# Side-chain substitutions in a nanobody against a polyketide cyclase

The surface covered by the nanobody in this study was built mostly from β-strands of its target, a polyketide cyclase from Pseudomonadota. It offered a patch of small valine, alanine and serine side chains, bordered by polar groups and several arginines.

Target sequence: MSQRRITLVMPASAAQTFEAFHNHSVRMQWDTLLSRAGVEGGGSHPYKNAITFNQGRGWKRYFAMRTRFVNYVPAKVAAAVLVEPAGWFDGWSASMRHRDLDNATSELIYTFNVRLRPRWLGWLLDPLANRLFEHETRQRFAAMAEYLRRHPINSHEKSPDL

Starting nanobody sequence: EVQLQASGGGLVQPGGSLRLSCAASGILSRNTAVSWYRQAPGKQREVVATIVMDAFTDYQDSVEGRFTISRDMAKNTVYLQMNSLKPEDTAVYFCNARRVYPRDVEYWGQGTQVTVSS

The two are predicted to dock like this:
């Protein structure tokens, strides 16, 4: 099955963008599509082989997805795979990569695949699911971009004071 | 249980190419991540490339653009095509598979030596 890809320019460095997404304390400030998210076992940041959970809002709060990070390199790449089927999802996987373009902007490349169950309907359901997930994900990245614009402080240049 | 067989190593001149193969004895499911690692003498084992079945590929910065990870579904095999080889690519290369469902298990293949020298 072919994967889907989202490429966006973010108004922050790769390090800032990566932090805004993967630091769960920060992510919950801007990600309006989540009701809960975190690292199993505690902590604010994932790590290689960590399991994280994500729970949506509204009726989606009844779906909790557990994902394992198969690659995690701060400021560069994070990649995760669904640990076990959840709700309608038979499988999910994604990779998020970052490249600095200049001191104030970076490129975010998000590649993903969604598979729904039952599998015998996958030829019909999977294209729709991937399209809907892409739409939701673009909304999430738009919210992150707005958060980053409102918080231009670079942790490398001065101490954050919020 | 999955058993992994890595092959395709050898001696090659700088600028040359090799293709490593990682053949699996069990089914590589869509929830399986297959990675190539390498370990140079005196260095720690490091990840070089990863493929998640039917999803994505990722590469270490030092090999991006030169190495390509791919799969052959019919042969149940993952390949690492290594082009423009440099002496610093000299290492023992290992393949690794991690399946997260229904159980979180990790499998390692035996290494294959890659030597790049004139």
């Amino acid at each position: 099955m072919s994967q889907r890809r989202i490429t966006l320019v973010m108004p922050a460095s790769a390090a800032q963008t990566f932090e805004a997404f993967h630091n769960h304390s920060v992510r919950m400030q801007w990600d309006t599509l989540l009701s809960r998210a975190g690292v199993e076992g505690g902590g604010s940041h994932p790590y290689k082989n960590a399991i994280t959970f994500n729970q949506g809002r509204g009726w989606k709060r009844y779906f909790a997805m557990r994902t394992r990070f198969v690659n995690y390199v701060p400021a560069k790449v994070a990649a995760a795979v669904l640990v076990e089927p959840a709700g309608w999802f038979d499988g999910w996987s994604a990779s998020m990569r970052h490249r600095d373009l200049d001191n104030a902007t970076s490129e975010l490349i998000y590649t993903f695949n969604v598979r729904l169950r039952p599998r015998w309907l996958g030829w019909l359901l999977d294209p729709l699911a991937n399209r809907l997930f892409e739409h939701e994900t673009r909304q999430r990245f738009a919210a992150m971009a707005e958060y980053l614009r409102r918080h231009p402080i670079n942790s490398h240049e001065k101490s954050p004071d919020l | 249980e999955v058993q992994l067989q890595a092959s395709g190593g050898g001696l090659v001149q700088p600028g040359g190419s090799l293709r490593l193969s990682c053949a699996a004895s069990g089914i590589l499911s869509r929830n399986t991540a297959v990675s190539w690692y390498r370990q140079a003498p005196g260095k720690q084992r490091e990840v070089v490339a990863t493929i998640v079945m039917d999803a994505f590929t990722d590469y270490q910065d030092s090999v991006e653009g030169r190495f390509t990870i791919s799969r052959d579904m019919a042969k149940n095999t993952v390949y690492l095509q290594m082009n423009s080889l440099k002496p610093e690519d000299t290492a023992v290369y290992f393949c690794n598979a991690r399946r997260v469902y229904p159980r979180d298990v990790e499998y390692w293949g035996q290494g294959t030596q890659v030597t790049v020298s004139s």

Residues are numbered sequentially along each chain, without an antibody numbering scheme. All structures and changes in binding came from computation, and none was measured.

In the starting model, the nanobody's CDR2 loop lay across target A79, V81 and S93 to S95. CDR3 met target N49, R68 and V83, while CDR1 reached target V70, D90 and R115. Each step altered the current lead, meaning the best design up to that point, and was judged against it.

## Step 1: V100I

Replacing V100 in the nanobody's CDR3 with isoleucine weakened the modelled interaction, and the starting design remained the current lead. The valine had rested against target R68, V81 and V83. Isoleucine is similarly branched and only one carbon larger, so the space may have been tight. The variant could not be placed reliably on the target, however, which left that explanation untested.

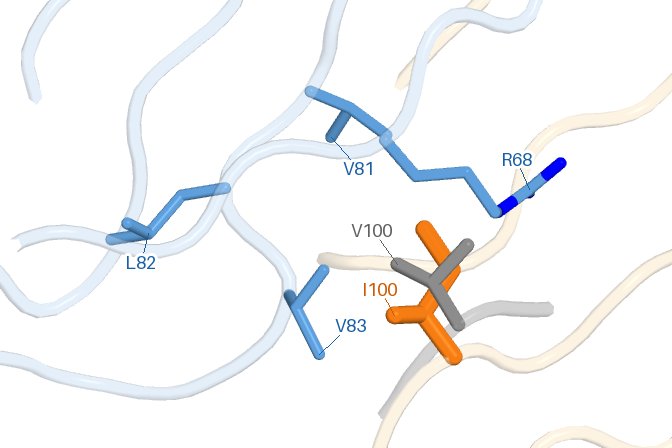
V100I near target R68, V81 and V83, with the old side chain in gray, the new one in orange and target residues in blue. These views use one predicted model apiece and draw its polar contacts as dashes; a bond that most other predictions lack is treated as absent in the text.

## Step 2: R98K

With lysine in place of R98 in CDR3, the modelled interaction grew stronger. The arginine had hydrogen-bonded to target N49 but also pressed against target R68, bringing like charges together. Lysine kept the hydrogen bond and lay against target V70 instead. Its slimmer side chain probably suited the site by holding the positive charge clear of R68.

Elsewhere, nanobody F56 gained contact with target F112, while nanobody E64 lost its salt bridge to target R97 and V100 drew away from target V83. R98K was carried forward.

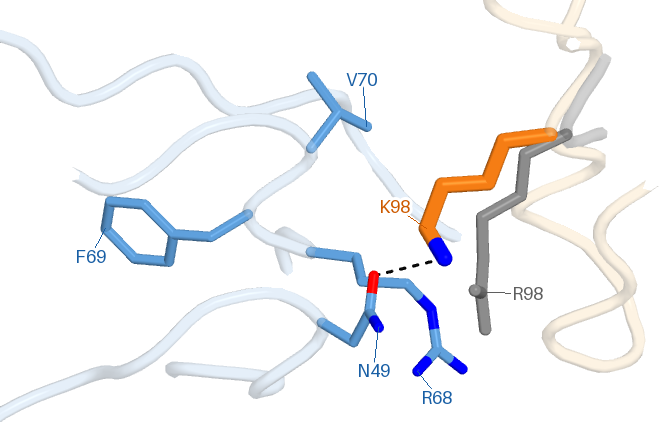
R98K among target N49, R68 and V70.

## Step 3: K98W

Tryptophan at the same CDR3 position gave a weaker modelled interaction, so lysine stayed. The indole still hydrogen-bonded to target N49, but it gave up target V70 to lie against N49 and R68, much as arginine had. Nanobody V100 regained its contact with target V83. Since tryptophan is uncharged, repulsion could not account for this result. The comparison suggested that a slender side chain able to settle on V70 fitted better than a broad, flat group beside R68.

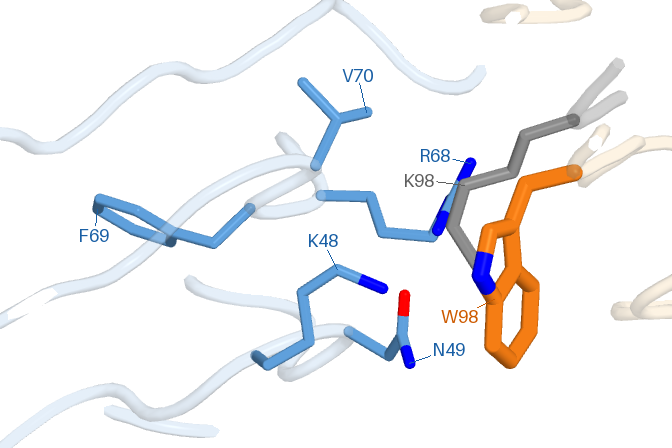
K98W beside target N49, R68 and V70.

## Step 4: Y101A

The modelled interaction strengthened when Y101 in CDR3 was cut back to alanine, and this variant became the current lead. Tyrosine had covered target V83 and E84, whereas alanine touched only V83. In CDR1, nanobody A33 came into contact with target V70. The aromatic ring was evidently dispensable, and removing it may have let the neighbouring loops sit more comfortably on the target.

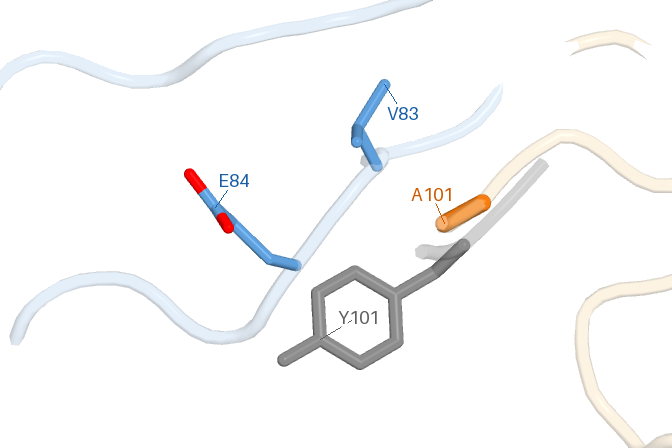
Y101A next to target V83 and E84.

## Step 5: D58E

Lengthening D58 in CDR2 to glutamate made the modelled interaction much weaker, and the substitution was dropped. Aspartate had nestled against target S95, hydrogen-bonded to it and formed a salt bridge with target R97. Glutamate carries the same charge one methylene farther out, which may have spoiled that arrangement. No dependable binding geometry emerged for the variant, so its contacts were unknown.

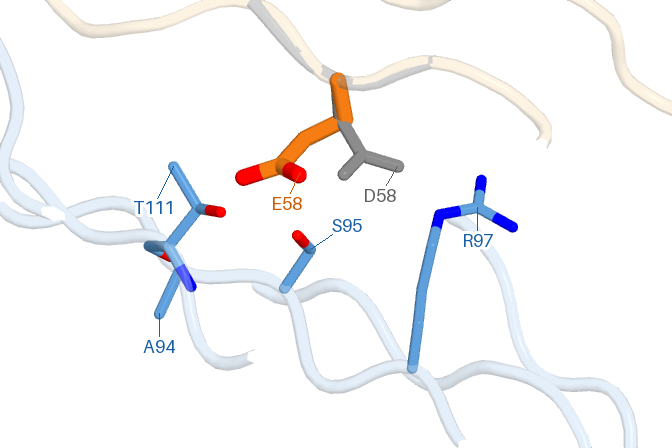
D58E, with the variant laid onto the earlier design's pose, near target S95 and R97.

## Step 6: A33V and M53G

A33V in CDR1 and M53G in CDR2 together produced a stronger modelled interaction, and both entered the current lead. Alanine had sat against target V70, while the valine only grazed V70 and V81. Methionine had brushed target R115, and glycine made no lasting contact. Nanobody V100 also lost its packing against target V81.

These contacts did not explain the gain. Valine is chemically suited to a nonpolar patch and glycine allows a loop more freedom, but neither substitution was tested alone, so neither could be credited.

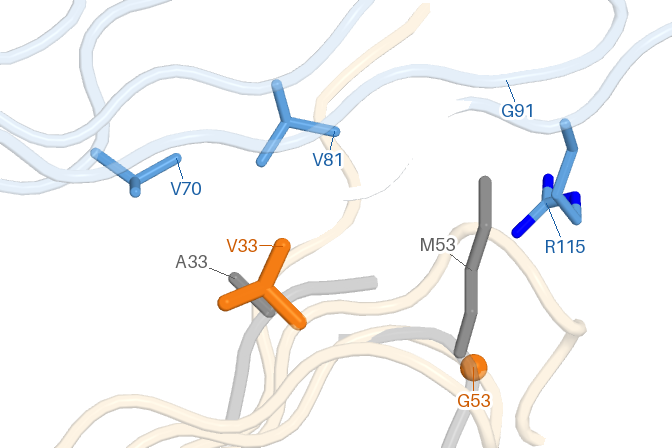
A33V and M53G with target V70, V81 and R115.

## Step 7: T57L

Leucine in place of T57 in CDR2 strengthened the modelled interaction and was kept. Threonine had contributed only a backbone hydrogen bond to target Q3. Leucine spread over target A79, S93, A94 and S95, and its backbone hydrogen-bonded to S95. Such small residues leave room on a sheet for a larger nonpolar partner, and filling that room was a likely source of the gain.

The neighbouring nanobody residues rearranged. F56 left target S93, A94 and F112 and took over the backbone bond to Q3, while D58 packed against target R97. In CDR1, R30 came closer to the like charge of target R119.

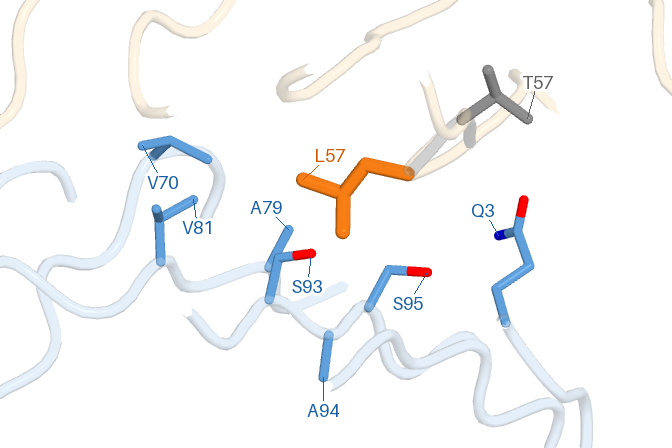
T57L with target Q3, A79, S93, A94 and S95.

## Step 8: D54E

Exchanging D54 in CDR2 for glutamate left the modelled interaction essentially unchanged, and the current lead stood. Neither acid held a persistent contact with the target. With no partner engaged, the extra methylene apparently had little to improve or disturb.

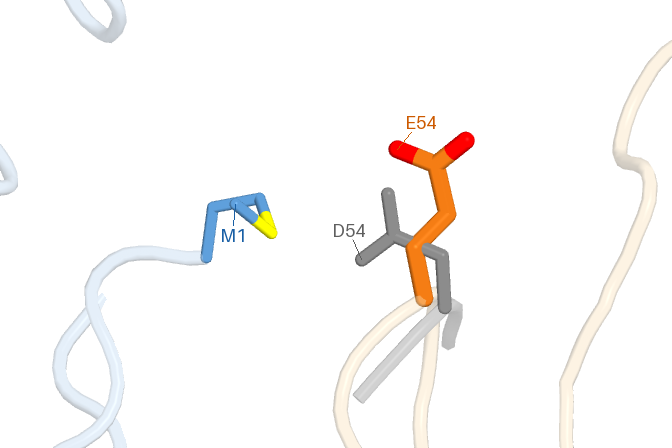
D54E in the vicinity of target M1.

## Step 9: D58E and R103L

Pairing D58E in CDR2 with R103L in CDR3 greatly weakened the modelled interaction, and neither was retained. This time glutamate could be placed: it hydrogen-bonded to target N71 and S95 and kept the salt bridge to target R97, but lacked aspartate's close packing against S95 and R97. At nanobody position 103, arginine and leucine alike made only glancing contact with target R68. Nanobody K98 lost its contact with target V70.

D58E had been very unfavorable alone in an earlier lead, making it the likelier cause, although a share for R103L could not be excluded. Keeping a salt bridge did not ensure an equally good fit.

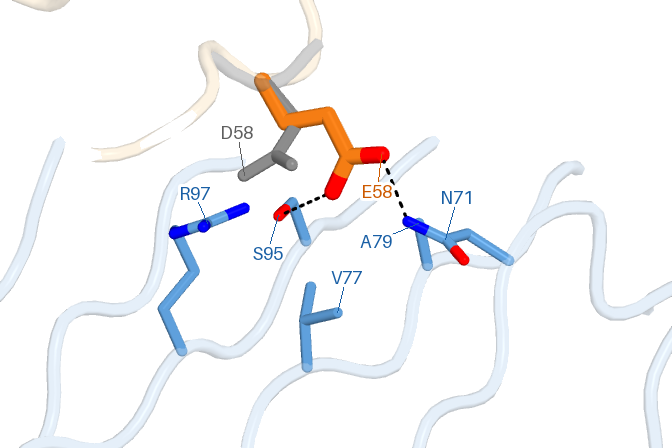
D58E among target N71, S95 and R97.

## Step 10: A55T

Threonine at A55 in CDR2 made no appreciable difference to the modelled interaction, so alanine stayed. Alanine had only skimmed target Q3 and N113, and the larger threonine packed against both. Meanwhile, CDR1 lost the salt bridge from nanobody R30 to target D90 and the hydrogen bond from nanobody N31 to target R115, though R30 also moved away from target R119. Gains and losses may have cancelled.

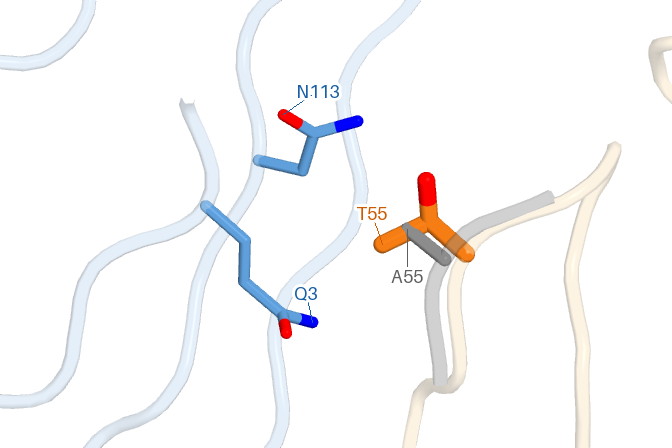
A55T beside target Q3 and N113.

## Step 11: F56K

The modelled interaction was about as strong with lysine replacing F56 in CDR2, and the substitution was not adopted. Phenylalanine had lain against target Q3, R5 and T111. Lysine lost this packing but kept the backbone hydrogen bond to Q3, which needs no particular side chain.

Nanobody V33 gained contact with target V70, while R30 lost its salt bridge to target D90, and L57 lost both its packing on target A79 and its backbone bond to target S95. The contacts did not explain why these losses cost so little, but the ring seemed nonessential in this lead.

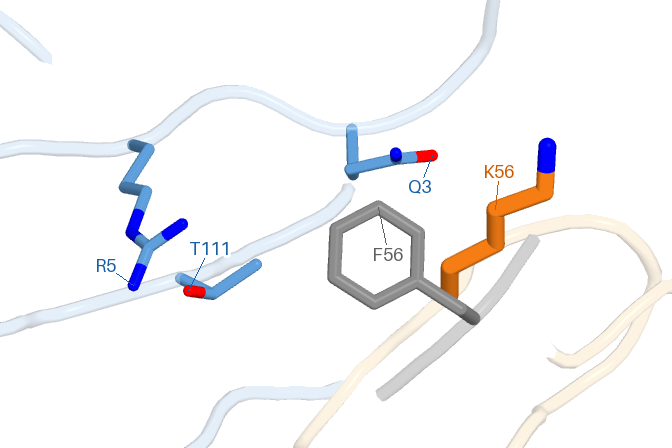
F56K near target Q3, R5 and T111.

## Step 12: A55D

Aspartate at CDR2 position 55 neither strengthened nor weakened the modelled interaction noticeably, and the current lead was retained. Where alanine had made only light contact, aspartate hydrogen-bonded to target N113 and formed a salt bridge with target R115. Nanobody Y37, in the framework, gained a hydrogen bond to target K48.

However, nanobody F56 shifted back onto target S93 and A94, losing its bond to target Q3, and L57 slipped off target A79 and S93. That exchange, along with the cost of stripping water from charged groups, may have offset the new bonds.

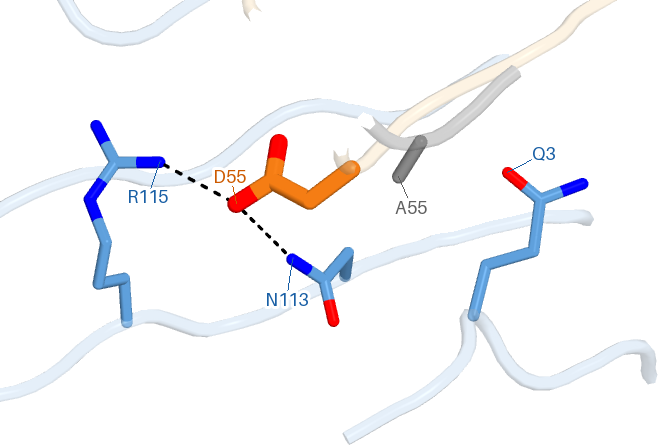
A55D with target Q3, N113 and R115.

## Step 13: A55S and A101G

Combining A55S in CDR2 with A101G in CDR3 left the modelled interaction at about the same strength, and neither was carried forward. Serine, like alanine, scarcely reached target Q3 and N113. Glycine gave up alanine's packing on target V83 and made a backbone hydrogen bond to target R68.

Nanobody P102 took over the contact with V83, while V100 lost its own backbone bond to R68. Nanobody K98 and D104 also lost packing on target V70 and N49, respectively. CDR3 appeared to have traded one set of contacts for another, though the pairing concealed any separate effects.

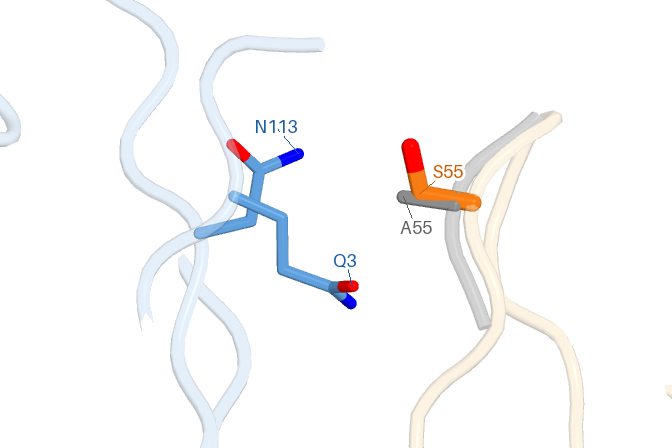
A55S next to target Q3 and N113.

## Step 14: L57E

Changing L57 in CDR2 to glutamate made the modelled interaction weaker, and leucine remained. Its packing across target A79, S93, A94 and S95 disappeared, as did the backbone bond to S95. Glutamate made only a backbone bond to target Q3, as threonine once had. Nanobody F56 gave up that bond and returned to target S93, A94 and F112, and nanobody N31 lost its bond to target R115. Neither polar residue had occupied the patch, supporting the inference that it favored a nonpolar side chain from position 57.

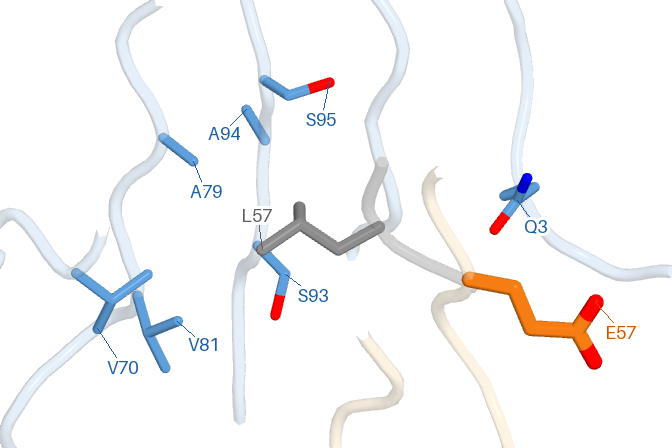
L57E with target Q3, A79, S93, A94 and S95.

## Step 15: D58L

The modelled interaction became far weaker with leucine in place of D58 in CDR2, so aspartate was kept. Leucine still touched target S95 but could supply neither the side-chain hydrogen bond to it nor the salt bridge to target R97. The disruption spread to nanobody L57, which left target A79 and S93, and to F56, which moved onto target S93, A94 and F112 and lost its bond to Q3. Taken with the glutamate results, this implied that the site needed both a negative charge and a short reach.

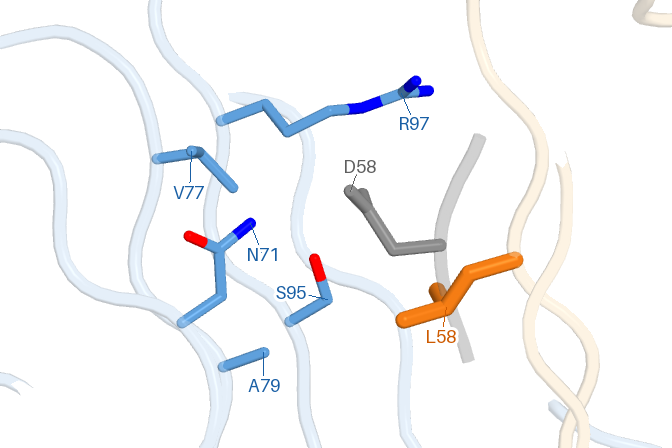
D58L beside target S95 and R97.

## Step 16: A55V

Valine at CDR2 position 55 had little effect on the modelled interaction and did not displace the current lead. Like threonine, it turned alanine's light touch on target Q3 and N113 into packing. In CDR3, however, nanobody K98 lost contact with target V70 and D104 lost its salt bridge to target R68. Added contact at this polar edge of the site again brought no net benefit.

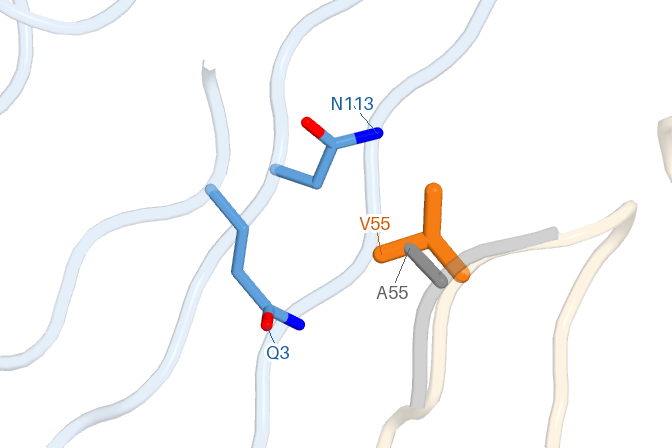
A55V near target Q3 and N113.

## The design carrying A33V, M53G, T57L, R98K and Y101A

The best design overall was the one reached in step 7. Its modelled interaction was much stronger than that of the starting nanobody, and its interface was predicted with confidence.

Final nanobody sequence: EVQLQASGGGLVQPGGSLRLSCAASGILSRNTVVSWYRQAPGKQREVVATIVGDAFLDYQDSVEGRFTISRDMAKNTVYLQMNSLKPEDTAVYFCNAKRVAPRDVEYWGQGTQVTVSS

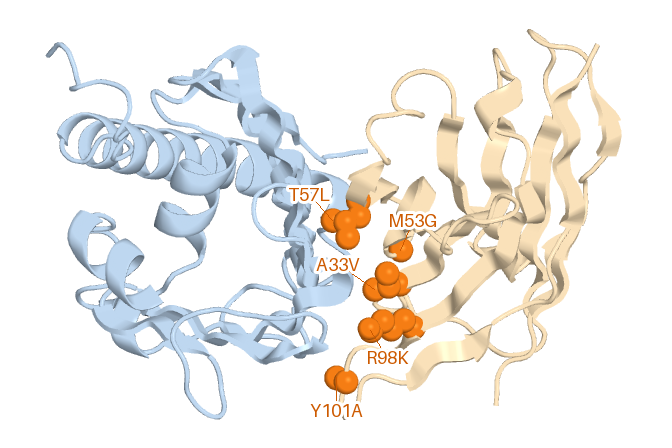
The whole final complex, with the target in pale blue, the nanobody in pale orange and the side chains that differ from the start as orange spheres.

## What the predictions favored for this target

The clearest preferences lay at adjacent positions in CDR2. The predictions favored a nonpolar leucine at nanobody position 57, covering target A79 and S93 to S95, and a short, acidic aspartate at 58, engaging target S95 and R97. In CDR3 they favored a slender lysine at 98 between target N49 and V70, valine at 100 against target R68, and a small residue at 101 near target V83. Valine at 33 and glycine at 53 were favored as a pair.

Around these, nanobody R30, D61, E64 and D104 formed salt bridges with target D90, R97, R5 and R68, respectively, although none was tested by substitution. Nanobody positions 54, 55 and 56 tolerated the replacements tried, without predicted gain.

The choices to avoid, according to the predictions, were a longer acid or a hydrophobic residue at 58, a polar residue such as threonine or glutamate at 57, and bulky side chains at 98 or 101. With less structural certainty, even a modest enlargement at 100 was also disfavored.